# Redesigning a minibinder against a Moraxellaceae protein

The target was the mesenchymal stem cell protein from Moraxellaceae, possibly a single domain of it.

Target sequence: MEMNNGRVFTLYDLGRMDFAVRTGLGKQLLKQRWGLVIAGSTIQYRKRIRAFQKVTLKTKIVGIDARWLYIEQSMWVKGQPCSSGLLRTGVTKGGRVIDTAQVLAALGQSDWDLPPTGYVAEWIKSDADRPWPPVDTAD

Starting binder sequence: GEEEEIEEEIEEAEEALEELVDEFNASLDDDSGLRVRLFDNFLIIAFPLEDGNESEQEVYEIDGEDREERLRELRQMYEEFEEFFEDYLRRQ

Computed backbone of the complex, before any changes:
């Protein structure tokens, strides 16, 4: 039996929630009445995960720009990577995405400078070319 | 009947695992950085942040499709987590 894509998404969600709690972001979400959103993601599935396998789930911030926190997540079995995802996430207040500078200040991390580079920067460029609204909408 | 008996055993095994996880979490110092959660069909062990911007979790799936298989897996998970708990205490 293999882990389906829905469960992969669920575990990635839990990994990000845990990361938020442990970094203190969770406390700030409650204190400041902030929310979290995912504005986009891309996921690669390279190796199937069978039932009863121990899965190592890794979550890491790999880029920060003025508006978004970019998070890489990966699943590993016996040291071998099985899936990987890159997510564009934002912190919201009142339904609007707030500047990451406010988020970092609240976390005592105002000096944290991690501009998107490499494949993260390339994904940002590529994703910006995707039409919105989607092609083939009425008029 | 037999189906009702199996469901009772599953409920008991789930409660036992929850109690063991709660006991483990209650044994942790506030600043240990280690957390264990049961969610849906998963037992999840979150380890201390390694680098301040990276976290690692171990995830163990408990299959729920066959009731007899689920009971077997719950009991196996209990035994494996109990061993993890004992190993943790040994390293204190």

All structures and binding outcomes here were computed, with no measured affinities behind them.

## Round 1: L49W

Under the L49W variant, interaction with the target was predicted to be essentially unaffected. Binder loop residue Leu49 had rested against target Phe19, Arg22 and Thr23, and the larger tryptophan retained Phe19 and Arg22. New contacts with target Phe52 elsewhere brought no net gain, so the starting design remained the current lead.

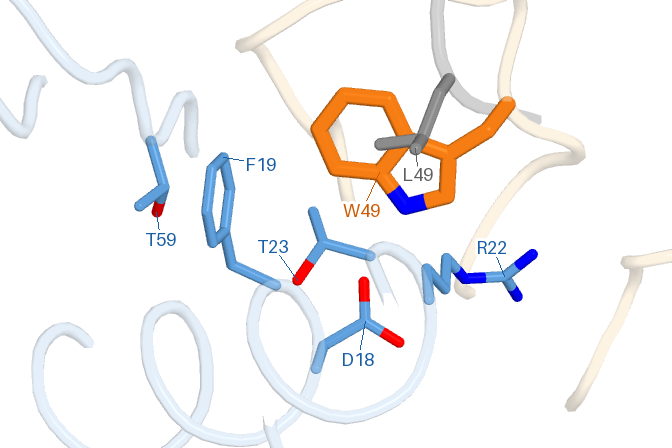
L49W near target Phe19, Arg22 and Thr23, with the old side chain gray, the new one orange and target residues blue. Only one of the repeated predictions is pictured each time, with dashes for its possible hydrogen bonds; the text follows the consensus of the predictions, so the two can differ.

## Round 2: N41T+F42N+E58R+E61D

Binding-wise, N41T+F42N+E58R+E61D was predicted to be impaired, and it was dropped. No reliable pose emerged. In the current lead, Phe42 lay against target Arg7 and Leu11, while Glu58 and Glu61 formed salt bridges with target Lys54 and Arg7, respectively. Removing the ring, reversing one charge or shortening the other acid could each have hurt.

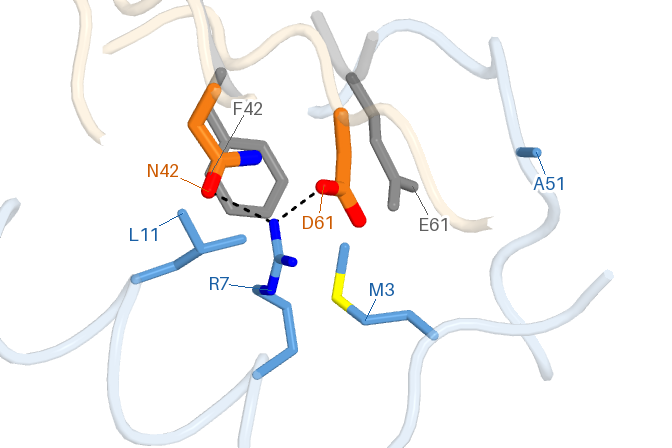
E61D and F42N near target Met3, Arg7, Leu11 and Ala51.

## Round 3: G52P+Q57I

Introduced into this binder, G52P+Q57I was a large predicted improvement and became the current lead. In the binder's third strand, Gln57 had contacted target Asp18 and Leu57. Isoleucine kept those contacts and the backbone pairing with Leu57, and also reached target Leu14 and Gly15. Binder Phe42 and Ile44 joined it against Leu14, although some backbone hydrogen bonds elsewhere were lost.

A more complete hydrophobic cluster probably helped. Pro52 only grazed the target but may have stiffened its loop, so neither replacement could take sole credit.

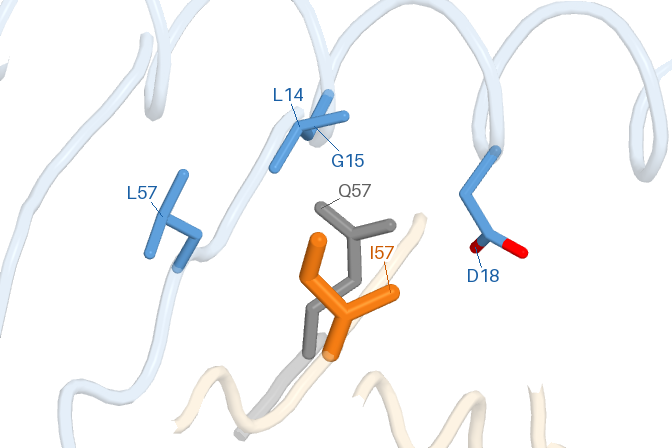
Q57I beside target Leu14, Gly15, Asp18 and Leu57.

## Round 4: V59I

With V59I, predicted binding held steady, and the current lead stayed. This third-strand position kept its contact with target Leu11 and its backbone pairing with Val55, while trading Leu14 for Leu57. Either branched hydrophobic side chain apparently fitted.

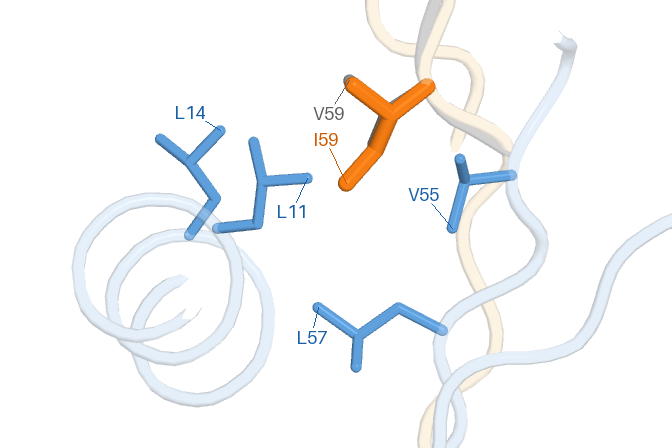
V59I among target Leu11, Leu14, Val55 and Leu57.

## Round 5: L49P+P52V+I57L+L89K

Swapping in L49P+P52V+I57L+L89K was expected to leave a much weaker binder, and the set was discarded. Pro49 lost the backbone hydrogen bond that Leu49 now made to target Arg22, as did binder Asp51. Val52 lay against target Gln109 and Trp112, suggesting a rearranged loop. Leucine at 57 no longer reached target Gly15, and Lys89 made no lasting contact. New bonds to target Lys60 and Ile61 evidently did not compensate.

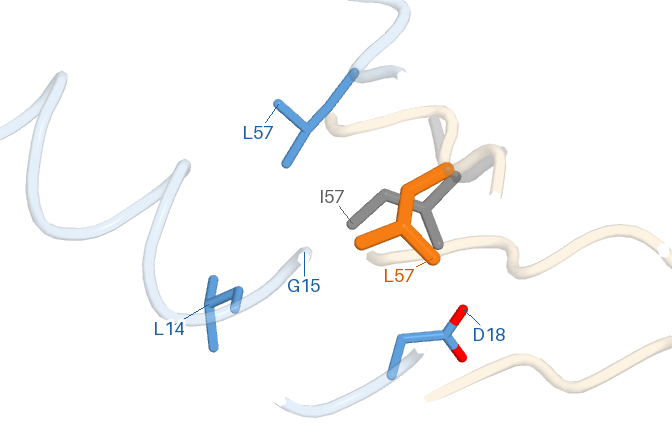
I57L beside target Leu14, Gly15, Asp18 and Leu57.

## Round 6: F42Y+E73F

The F42Y+E73F variant's modelled grip was about as tight as before, so neither replacement was kept. In the second strand, Tyr42 covered target Thr10, Leu11 and Leu14 just as phenylalanine had. Phe73, in the binder's second helix, settled against target Phe52, which glutamate had only brushed, but binder Asp63 lost contact with that ring.

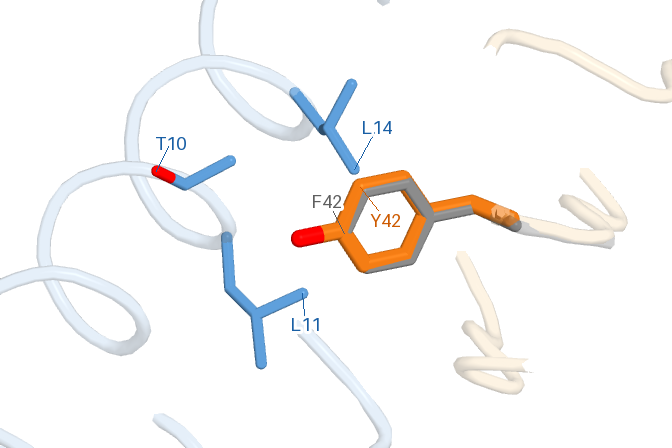
F42Y against target Thr10, Leu11 and Leu14.

## Round 7: E73H

Under E73H, the computed interaction was largely unaffected, and the current lead stood. Histidine also contacted target Phe52 more fully than glutamate did, but a ring at this position again offered no evident advantage.

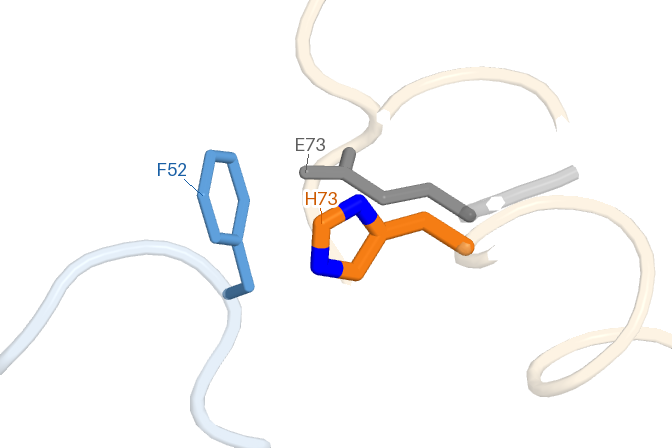
E73H next to target Phe52.

## Round 8: P52D

Predicted binding was essentially unchanged by P52D, which was not adopted. Where the loop proline had skimmed target Arg22 and Thr23, aspartate formed a salt bridge with Arg22. Exposed charge pairs often gain little because they compete with water. The tie also suggested that proline itself was not essential.

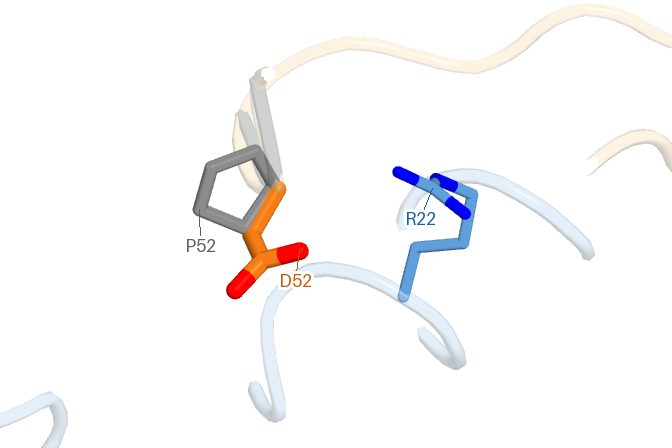
P52D next to target Arg22.

## Round 9: F39L+E54K

F39L+E54K was a neutral change for modelled binding and was left behind. In the first strand, Phe39 had pressed against target Leu14, whereas leucine only grazed Leu14 and Met17. Loop residue 54 kept its backbone hydrogen bond to target Arg22 and its contact with Lys60 despite the charge reversal, suggesting that its charge mattered little.

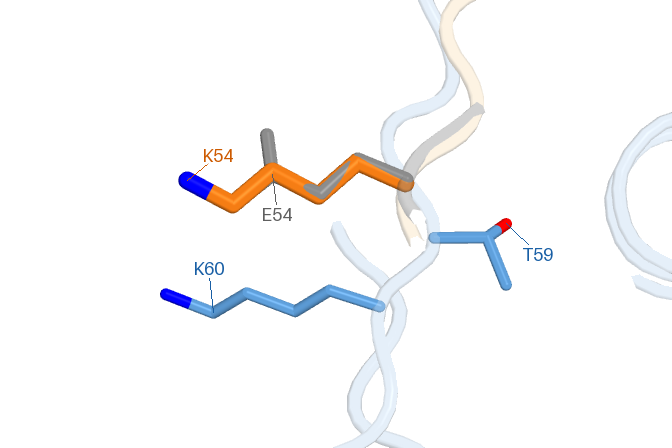
E54K near target Thr59 and Lys60.

## Round 10: L49M+D63I

With L49M+D63I, computed binding stayed level, and the current lead was retained. In its loop, Ile63 added target Arg7 and Ala51 to the Phe52 contact that aspartate had made. Met49 lay against target Arg22, but the backbone hydrogen bonds from binder positions 49 and 51 to that arginine disappeared. Gains and losses may have cancelled.

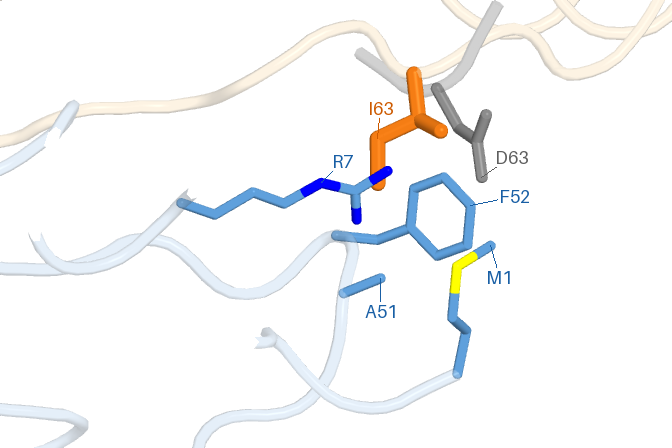
D63I near target Met1, Arg7, Ala51 and Phe52.

## Round 11: F42W

Swapping in F42W was predicted to give an about equally good binder, so Phe42 stayed. Tryptophan held on to target Thr10 and Leu14 but lost Leu11. The site seemed to accept different aromatic rings without rewarding extra bulk.

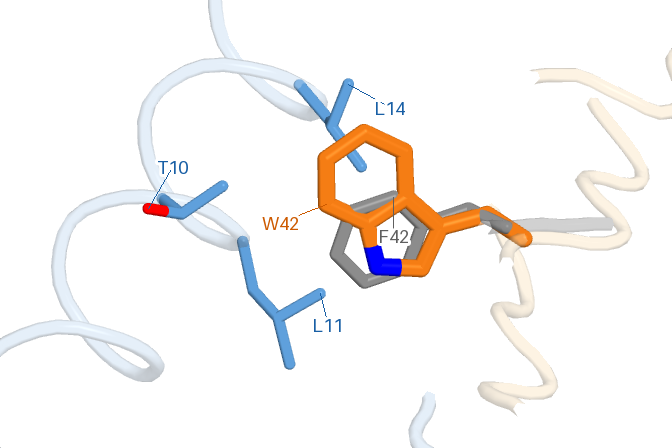
F42W near target Thr10, Leu11 and Leu14.

## Round 12: P48I+Y60L

The P48I+Y60L variant's predicted grip was far looser, and it was rejected. Tyr60 in the third strand had lain against target Lys54, whereas leucine contacted Phe52 instead. Loop position 48 only brushed target Arg22 with either side chain. Binder Ser55 lost its packing against target Asp18, while binder Arg37 gained a salt bridge there. These shifts did not clearly explain so large a decline.

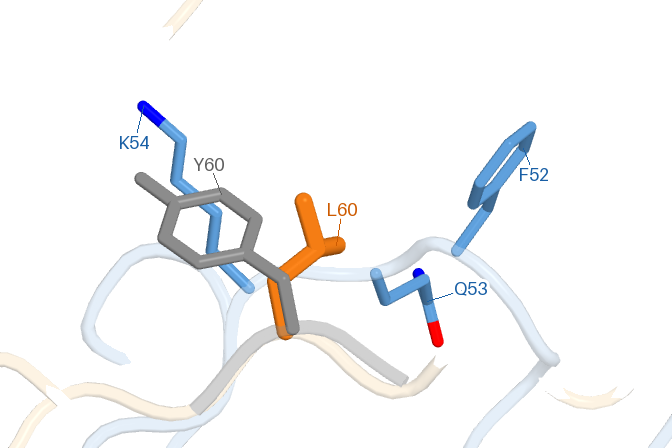
Y60L near target Phe52, Gln53 and Lys54.

## Round 13: E54Y+E56D+Y60E+E61T

Under E54Y+E56D+Y60E+E61T, interaction was predicted to be strongly disfavoured, and the set was abandoned. No pose could be trusted. In the current lead, these binder positions contacted target Lys60, Thr56 and Lys58, Lys54, and Arg7, respectively. Threonine could not reproduce Glu61's salt bridge, and aspartate generally suits strands poorly, but the cause could not be isolated.

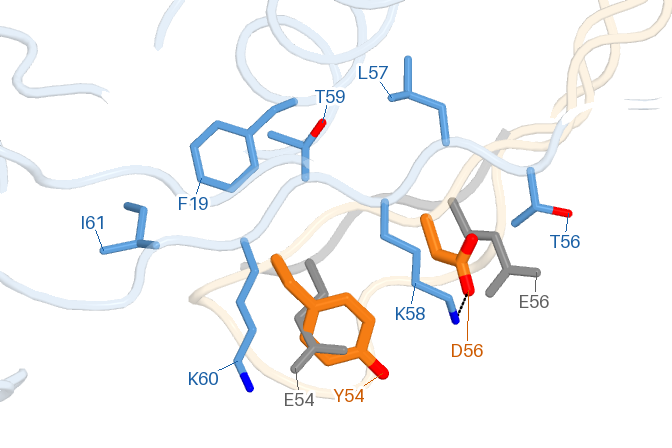
E54Y and E56D near target Phe19 and the stretch from Thr56 to Ile61.

## Round 14: F47Y+D63S+E65D+Q76M

Binding-wise, F47Y+D63S+E65D+Q76M was predicted to be improved, and it became the current lead. Ser63 exchanged aspartate's contact with target Phe52 for a backbone hydrogen bond to Arg7. Positions 65 and 76 had lacked steady contacts, but Asp65 now met target Met1, and Met76 joined binder Met77 against Phe52. Tyr47 only skimmed target Arg22, as phenylalanine had. Flexible, nonpolar methionine plausibly suited the Phe52 ring, though the gain belonged to the whole set.

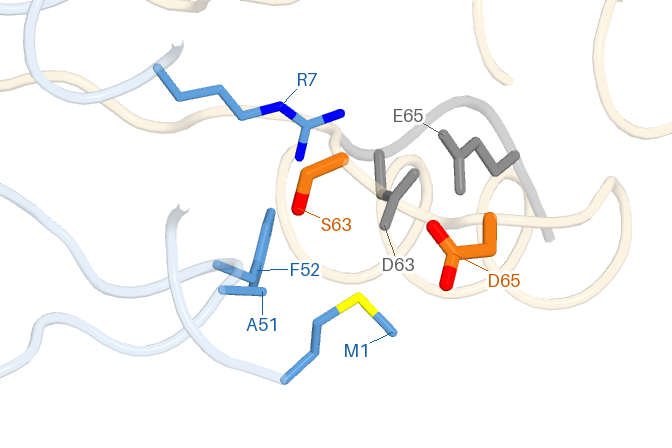
D63S and E65D near target Met1, Arg7, Ala51 and Phe52.

## Round 15: E61F

Introduced alone, E61F was a setback for predicted binding and was not kept. At this third-strand position, phenylalanine contacted target Met3, Arg7 and Ala51 and paired its backbone with Phe52, but gave up glutamate's salt bridge with Arg7. Binder Phe42, Glu56 and Glu58 also lost contacts. The charge pair was probably worth more than the added nonpolar surface.

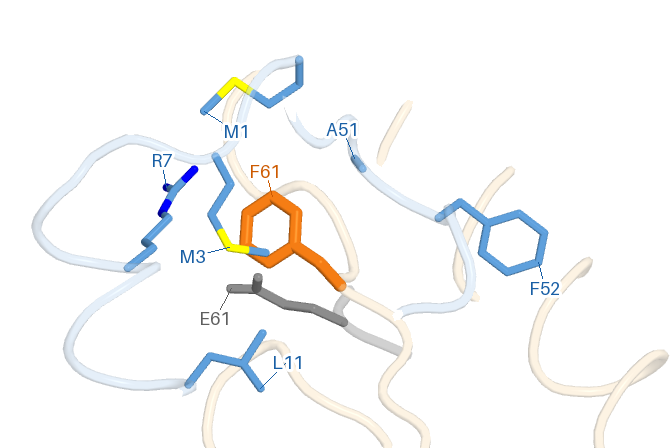
E61F near target Met3, Arg7, Ala51 and Phe52.

## Round 16: S55L+I57L+E58R+M76Y

With S55L+I57L+E58R+M76Y, predicted binding weakened sharply, and the current lead stayed. The variant had no dependable pose. Leucine could not supply Ser55's side-chain hydrogen bond to target Asp18, and Arg58 would have faced the like-charged target Lys54. Reshaping the side chains against target Leu14 and Phe52 might also have contributed.

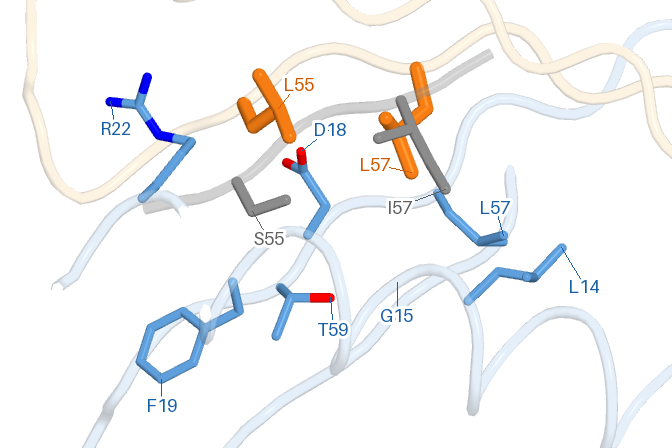
S55L and I57L laid onto the earlier design's pose, near target Leu14, Asp18, Phe19 and Leu57.

## Round 17: Y47F+I57V

Swapping in Y47F+I57V was expected to leave a weaker binder, so both were discarded. Valine kept the backbone pairing with target Leu57 and the contact with Asp18, but no longer reached Leu14. Position 47 remained at the fringe of target Arg22. The shorter side chain at 57 seemed the likelier cause, although the missing tyrosine hydroxyl could not be excluded.

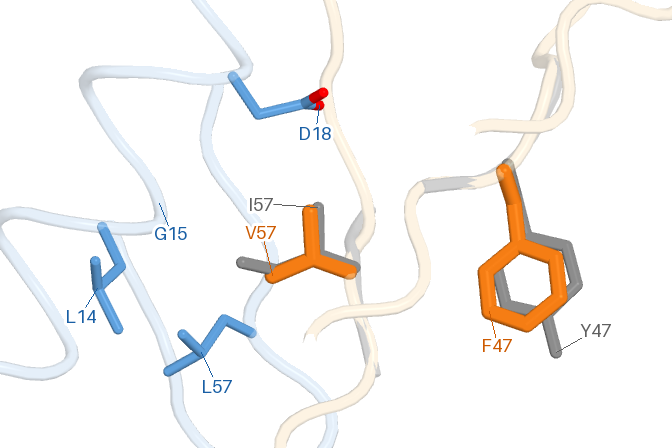
I57V and Y47F, with target Leu14, Gly15, Asp18 and Leu57.

## Round 18: E54D+E61R

The modelled grip of E54D+E61R was looser than the current lead's, and the pair was dropped. Asp54 kept the backbone hydrogen bond to target Arg22 but lost contact with Lys60. Arg61 forfeited the salt bridge with target Arg7 and merely brushed Met3, consistent with a preference for an acid there.

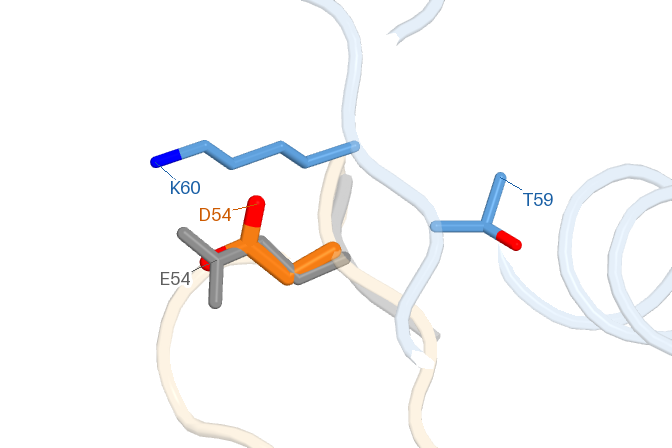
E54D near target Thr59 and Lys60.

## Round 19: E58D

Under E58D, interaction with the target was predicted to be favoured, making this the current lead. Aspartate preserved the salt bridge with target Lys54 and hydrogen-bonded to Thr56, which glutamate had only rested against. Binder Tyr47 also gained a backbone hydrogen bond to target Arg22. The shorter acid apparently placed its carboxylate where it could serve both Lys54 and Thr56.

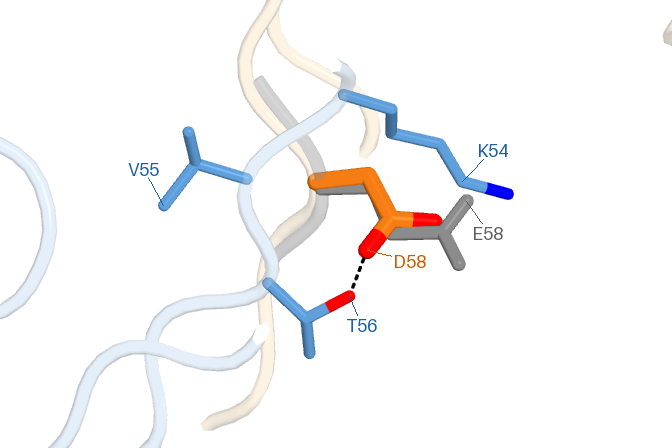
E58D beside target Lys54, Val55 and Thr56.

## The resulting design

The best design carried F47Y+G52P+Q57I+E58D+D63S+E65D+Q76M. Its predicted binding was far better than that of the starting design, and its interface was modelled with confidence.

Final binder sequence: GEEEEIEEEIEEAEEALEELVDEFNASLDDDSGLRVRLFDNFLIIAYPLEDPNESEIDVYEISGDDREERLRELRMMYEEFEEFFEDYLRRQ

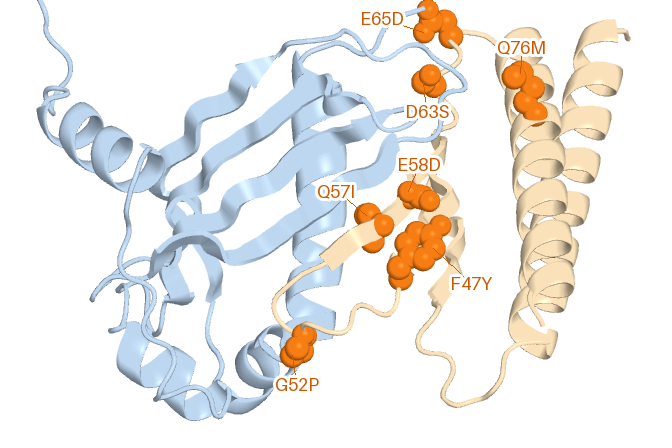
The final complex, with the target pale blue, the binder pale orange and side chains that differ from the start as orange spheres.

## What the target wants from a binder

The predictions favoured a binder strand paired with the target's own, with binder Ser55, Ile57 and Val59 making backbone bonds to target Thr59, Leu57 and Val55. Beside this pairing, target Leu11, Leu14 and Leu57 called for hydrophobic partners: isoleucine at binder position 57, valine or isoleucine at 59, and an aromatic ring at 42, supported by Phe39 and Ile44.

Around that core, the best-ranked models used short polar or acidic side chains and one longer acid. Binder Ser55 hydrogen-bonded to target Asp18, Asp58 engaged Lys54 and Thr56, and Glu61 paired with Arg7. Binder Tyr60 lay against target Lys54 and Met76 against Phe52, while backbone groups at binder positions 47, 49, 51 and 54 held Arg22.

The predictions argued against losing the acids at 58 and 61, replacing Tyr60, or putting leucine or valine at 57, although only E61F was tested alone among these. Larger side chains at 42, 49 and 59, or a ring at 73, brought no computed benefit.